Engineer: The target is an unannotated protein from a freshwater metagenome: MTMLPKTPTEEFEAELNRVLTRLRSMSIEKLSSVDQVFKELSTALLQCSASLGDQAPVALPDIQPRAYVDVITVLAQDLKNAAIDETQLVAGTSALAVARRALP

The starting design is an 81-residue minibinder: PTDEEMRASLKQIALGLQFTSIDFTYDDDASDDDKAEAKELISQLDAARKDGDVTVEQLEELLAKAMKFLDRVGVDYSKVT

Predicted complex (target, then binder):
């Protein structure tokens, strides 16, 4: 089971966990310093779930750094619920990997 | 409304409820009743979206209920379509 290739969902969840674990380890002051990484990731996740047609993405309210982990969790779940095929999940996984590499 | 427009509305309101539920976690004044109502509405929207027998009218009633709750707790989603 664990020796088989990961499914797109499993790869998405693995990258998500890496990002969330890194963010959970950060102090509030450090989280404040990564607000641009957060904004780019959250925008990318919303775009992945809304990518059919030319609909405008959902506007995010101002998010406090202490809530970054919770918001990313919600957006990741939304993408998983909205995904019709693996293409959307692969795009979400790529966005998570970009964010992971950009985090200190 | 088209199916696409309805799905966009469901998504926007569901995200609004989720963000409200997160904000309640960091608000010492938020009541347990408001926290529970937000989570219940989230569950109802999710179930209705997956239910093939739910009517457009039932979805619209649920959306109106969720929007009324968001207005009561002071969440402004007026920028949503």
């Amino acid at each position: 089971m664990t020796m088989l290739p990961k499914t797109p969902t499993e790869e998405f969840e693995a990258e998500l966990n890496r990002v969330l674990t890194r963010l959970r380890s950060m102090s509030i002051e450090k989280l404040s310093s990564v607000d641009q990484v957060f904004k780019e990731l959250s925008t990318a996740l919303l775009q992945c779930s809304a990518s059919l047609g030319d609909q405008a993405p959902v506007a995010l309210p101002d998010i406090q750094p202490r809530a970054y982990v919770d918001v990313i969790t919600v957006l990741a779940q939304d993408l998983k619920n909205a995904a019709i095929d693996e293409t959307q999940l692969v795009a979400g996984t790529s966005a998570l990997a970009v964010a992971r590499r950009a985090l200190p | 409304p088209t199916d696409e427009e309805m799905r966009a509305s469901l998504k926007q309101i569901a995200l609004g409820l989720q963000f409200t539920s997160i904000d309640f976690t960091y608000d010492d004044d938020a009541s347990d009743d408001d926290k529970a109502e937000a989570k219940e509405l989230i569950s109802q929207l999710d179930a209705a979206r997956k239910d093939g027998d739910v009517t457009v009218e039932q979805l619209e009633e649920l959306l109106a209920k969720a929007m009324k709750f968001l207005d009561r707790v002071g969440v402004d989603y007026s920028k949503v379509t």

How does it sit?

Analyst: All structures and binding effects here are computed predictions, not measurements. The binder lays helix 1 across the target. K11 hydrogen-bonds to target S49, while Q12 and L15 rest against target V58. F19 meets the target's hydrophobic L60, P61 and L75, with Q18 on target V74 and I22 on target D70 and V71. Y26 hydrogen-bonds to the target's D70 and R66 backbone.

Engineer: Each mutant is compared with the parent, the best design so far. What do K11H, I22L, D46E and R49M do?

Analyst: They are predicted to be harmful. The edits replace two interface residues, K11 and I22, and two helix 2 residues that graze target N81. The mutant cannot be placed reliably, so the cause is unclear.

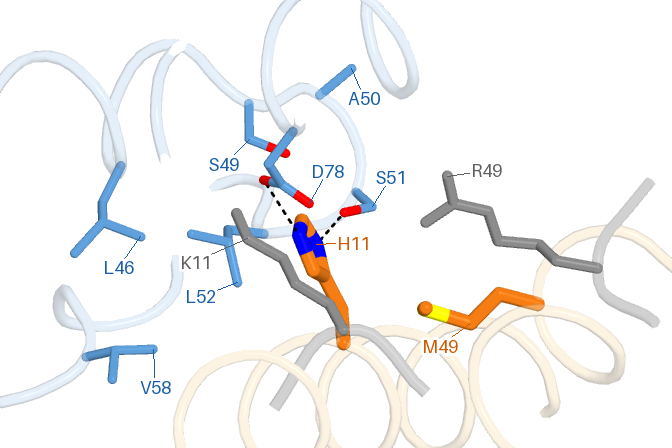
K11H and R49M with target S49 and D78, with old side chains gray, new ones orange and target residues blue. Dashes in these pictures mark polar contacts in a single prediction; the text follows the consensus of the predictions, so the two can differ.

Engineer: What about A8P, K11R, I22R and R49M?

Analyst: This set is also predicted to be harmful, and no dependable pose emerges. Proline may disturb helix 1, and arginine may fit poorly where I22 meets target V71, but neither is isolated.

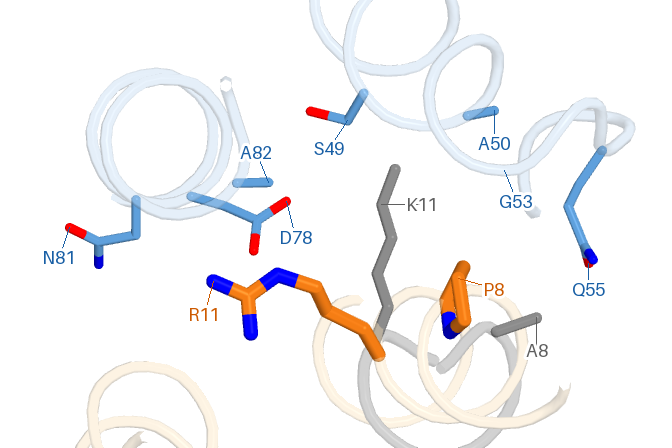
K11R and A8P with target S49, Q55 and D78.

Engineer: And Q12L with D46E?

Analyst: The pair is predicted to be harmful. Q12 lies against target V58 in the parent, but the mutant's placement is too uncertain to show what leucine does there.

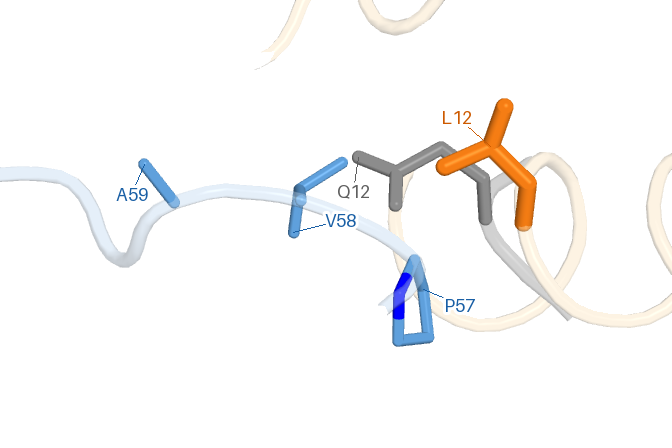
Q12L with target P57, V58 and A59.

Engineer: What does E4V do, early in helix 1?

Analyst: It is predicted to be harmless, with no gain, so the parent stays. Glutamate skims target L52 and valine skims target D54, which suggests a peripheral position.

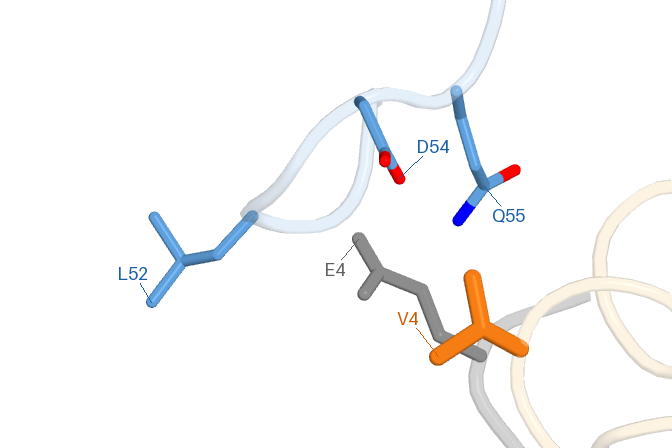
E4V with target L52, D54 and Q55.

Engineer: How about E4S with D23N?

Analyst: These are predicted to be very helpful, and both carry forward. S4 makes no lasting contact. D23 has none either, but N23 hydrogen-bonds to the backbone of target D62. Unlike aspartate, an amide can donate to a backbone carbonyl, a plausible source of the gain, though the edits come together. The binder also shifts, bringing A8 onto target Q55 and I22 onto target A67.

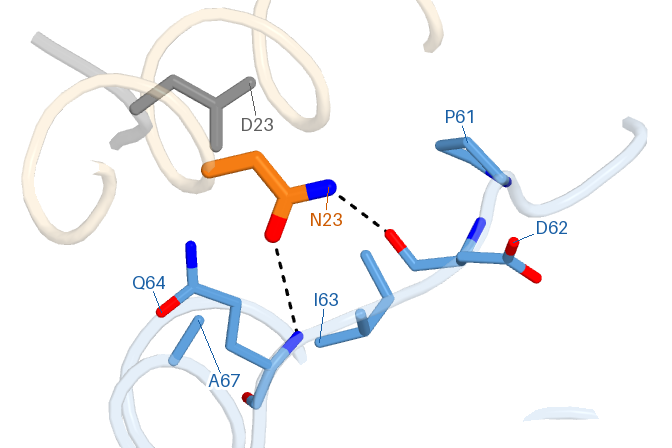
D23N with target D62, I63 and Q64.

Engineer: What happens with K11L, Q12M, L15Y and F19Q, all in helix 1?

Analyst: Together they are predicted to be harmful. L11 loses the lysine's hydrogen bond to target S49 and salt bridge to target D78. Q19 keeps target P61 and V71 but gives up L60 and L75, which the binder's Y15 now reaches. M12 lies on target P57 and V58. The lost polar bonds and an amide in a hydrophobic patch could both contribute.

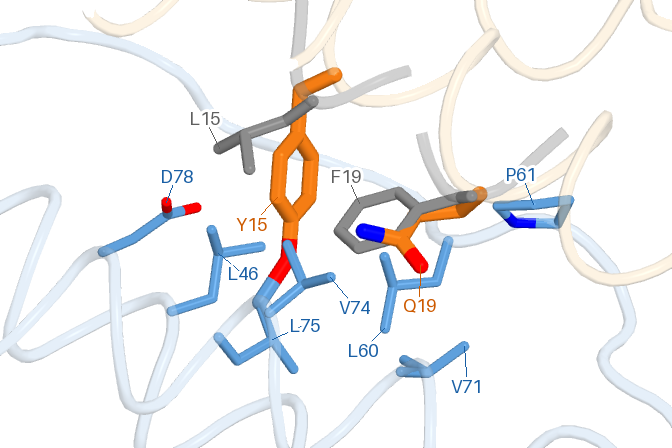
F19Q and L15Y with target L46, L60, P61, V71 and L75.

Engineer: And F19M alone?

Analyst: That edit is predicted to be harmful. Methionine keeps target L60, P61 and V71 and trades L75 for V74, while the binder's K11 loses its bond to target S49. A flexible chain may seat the helix less firmly than the ring does.

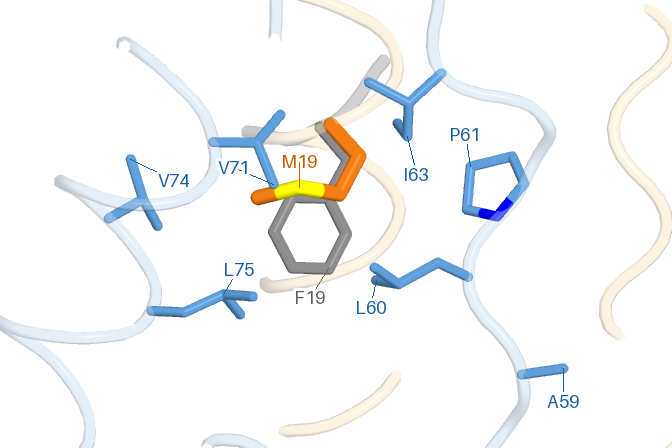
F19M with target L60, P61, V71, V74 and L75.

Engineer: What about I13R?

Analyst: It is predicted to be strongly helpful, and this mutant becomes the parent. Neither side chain holds a target contact, so the effect appears indirect. The binder repositions, forming salt bridges from D28 to target R66 and from R49 to target D78, plus a bond from the Y26 backbone to target R66. K11 releases target S49 and D78. The contacts do not explain why the binder moves.

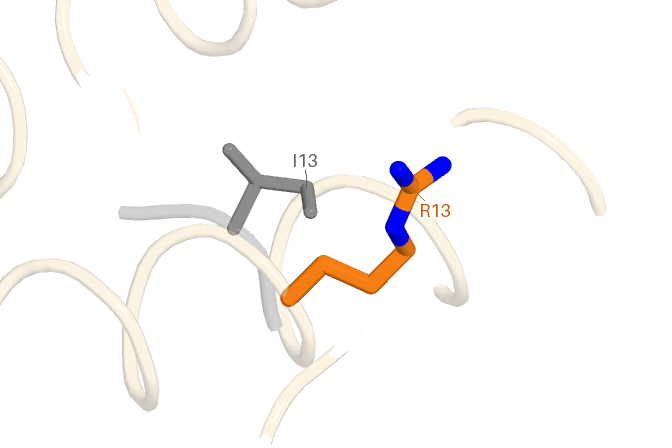
I13R, with no target residue near enough to draw.

Engineer: What does S9W do?

Analyst: The edit is predicted to be harmless but no improvement, and the parent is unchanged. Neither serine nor tryptophan engages the target steadily from this spot on helix 1.

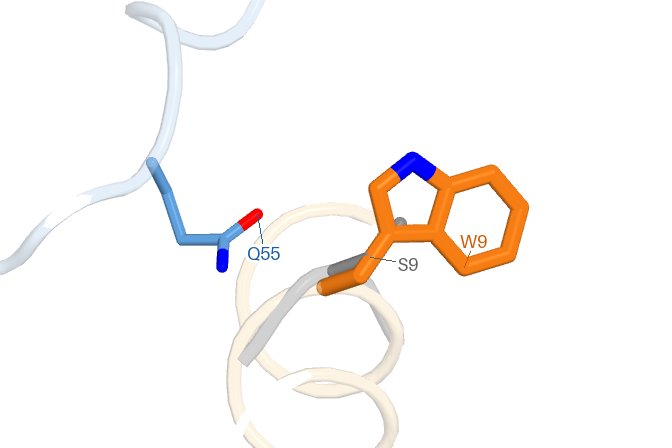
S9W with target Q55.

Engineer: Suppose S9W comes with F19L, K39E and E60L?

Analyst: That combination is predicted to be helpful, and all four edits are kept. L19 holds target P61, V71 and V74 while letting go of L60 and L75. Nearby, Q12 gains a hydrogen bond to the target V58 backbone, R13 settles against that valine, and L15 reaches target L46. W9 only brushes target Q55, and the binder's E39 and L60, in helices 2 and 3, make no stable contact. Compact leucine may let its neighbours fit closer, but no mutant isolates it.

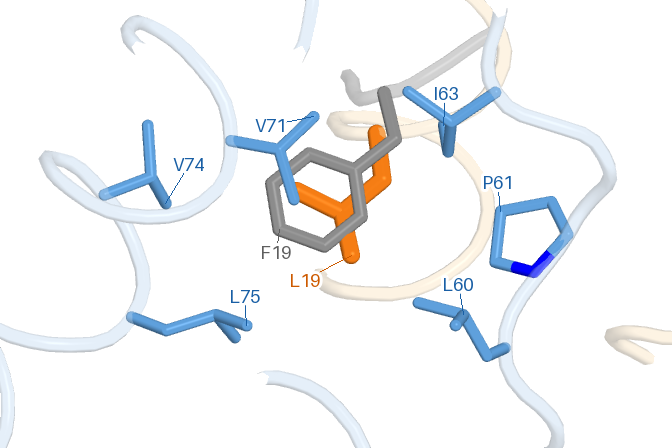
F19L with target L60, P61, V71, V74 and L75.

Engineer: How do L15Y, L19M, N23R and K79E fare?

Analyst: They are predicted to be very harmful, leaving no trustworthy pose. The edits replace both leucines on the hydrophobic patch and N23, which now bonds to the backbone at target D62 and Q64. They also reverse the charge of K79, a loop residue paired with target D62. Any of these could matter.

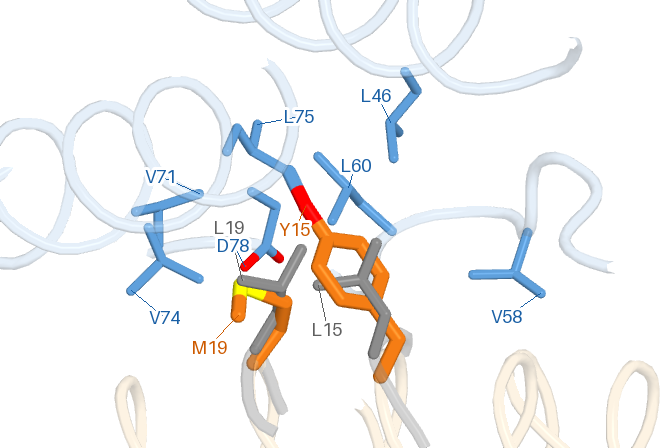
L19M and L15Y with target L46, V71, V74 and L75.

Engineer: And N23L by itself?

Analyst: It is predicted to be severely harmful. Leucine touches target P61 and I63, but its side chain cannot make the bonds to the target's D62 and Q64 backbone. L15 also loses target L46. Hydrophobic contact apparently cannot replace those hydrogen bonds.

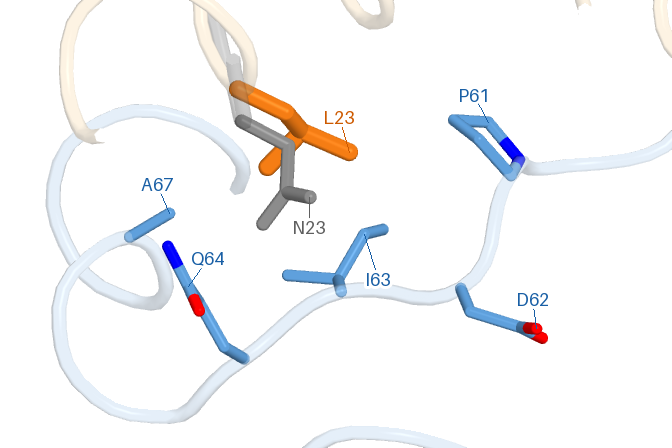
N23L with target P61, D62, I63 and Q64.

Engineer: What about N23Q with R49L?

Analyst: This pair is predicted to be harmless, roughly level with the parent, which stays. Q23 loses the bond to target D62 but keeps one to the Q64 backbone, consistent with an amide suiting this site. L49 gives up the salt bridge to target D78. New contacts, including I22 on target V74 and K50 on target Q77, may compensate.

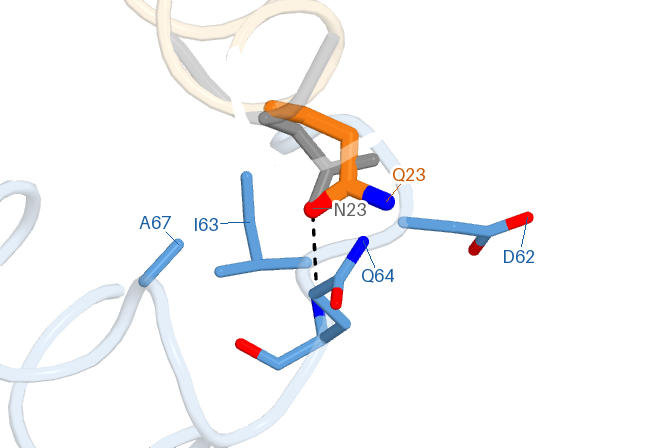
N23Q with target D62, I63 and Q64.

Engineer: How does Y26W do?

Analyst: It is predicted to be harmless, without benefit, so tyrosine remains. Tryptophan likewise lies along target Q64, R66 and A67 and hydrogen-bonds to target D70. Either aromatic ring with a donor group seems to serve.

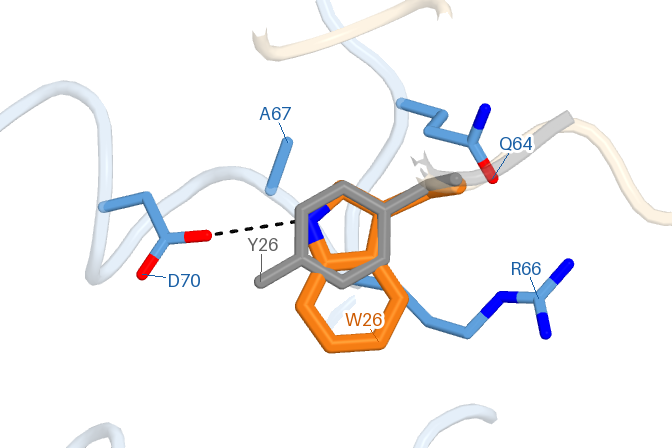
Y26W with target Q64, R66, A67 and D70.

Engineer: And L15Q with D28A?

Analyst: Those edits are predicted to be harmful. Q15 hydrogen-bonds to target D78 but abandons the leucine's contacts with target L46 and L75. In the binder's loop, A28 loses the salt bridge to target R66, and Q12 loses its bond to target V58 as well. The new bond seemingly fails to repay these losses.

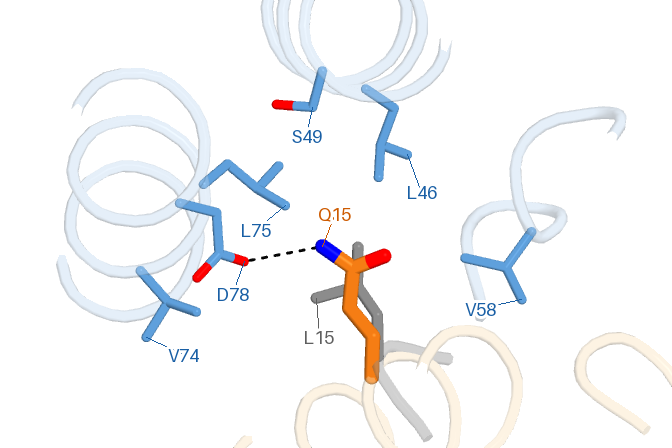
L15Q with target L46, L75 and D78.

Engineer: What comes of G16K, Y26L, D28I and D46N?

Analyst: The set is predicted to be highly harmful. L26 still touches target R66 and A67 but loses the bonds to R66 and D70, and I28 cannot pair with target R66. Where glycine hardly meets the target, K16 bonds to the target A59 backbone, yet Q12 and R13 lose interactions with target V58, perhaps through crowding. Position 46 stays out of contact. The separate effects cannot be untangled.

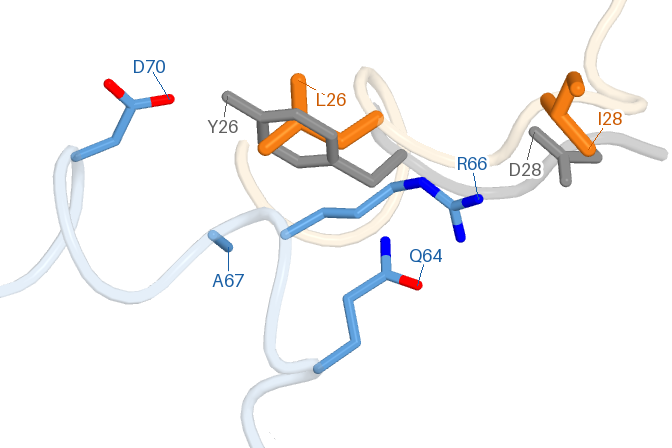
Y26L and D28I with target Q64, R66, A67 and D70.

Engineer: Which design is best overall?

Analyst: The one carrying E4S, S9W, I13R, F19L, D23N, K39E and E60L, which is predicted to be far better than the start and has a confidently modelled interface: PTDSEMRAWLKQRALGLQLTSINFTYDDDASDDDKAEAEELISQLDAARKDGDVTVEQLLELLAKAMKFLDRVGVDYSKVT

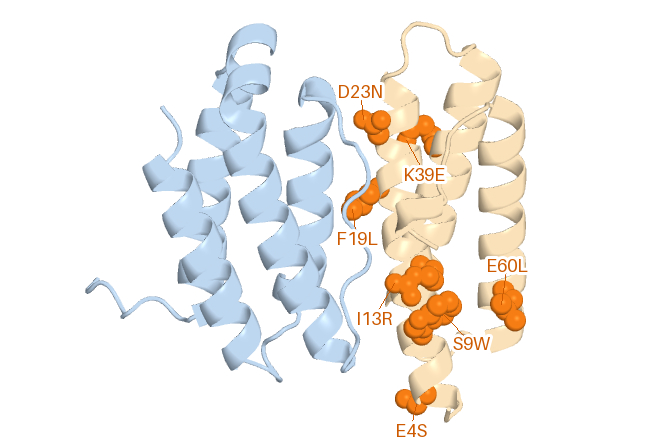
The final complex, with the target pale blue, the binder pale orange and side chains that differ from the start as orange spheres.

Engineer: So what does this target want from a binder?

Analyst: The predictions favor a helix with a hydrophobic middle and polar anchors on either side. Leucines at binder positions 15 and 19 cover target L46, P61, V71, V74 and L75. On one side, Q12 bonds to the target V58 backbone, and arginine at 13 helps, apparently indirectly. On the other, an amide at 23 bonds to the target's D62 to Q64 loop backbone, and tyrosine or tryptophan at 26 reaches target D70. Around them, binder D28, R49 and K79 pair with target R66, D78 and D62 respectively, though R49 looks dispensable alongside N23Q.

The clearest things to avoid are leucine at 23 and methionine in place of F19, each predicted to be harmful alone. With less certainty, since the edits come in groups, the predictions also disfavor glutamine at 15 or 19, tyrosine at 15, and removing the ring at 26 or the acid at 28.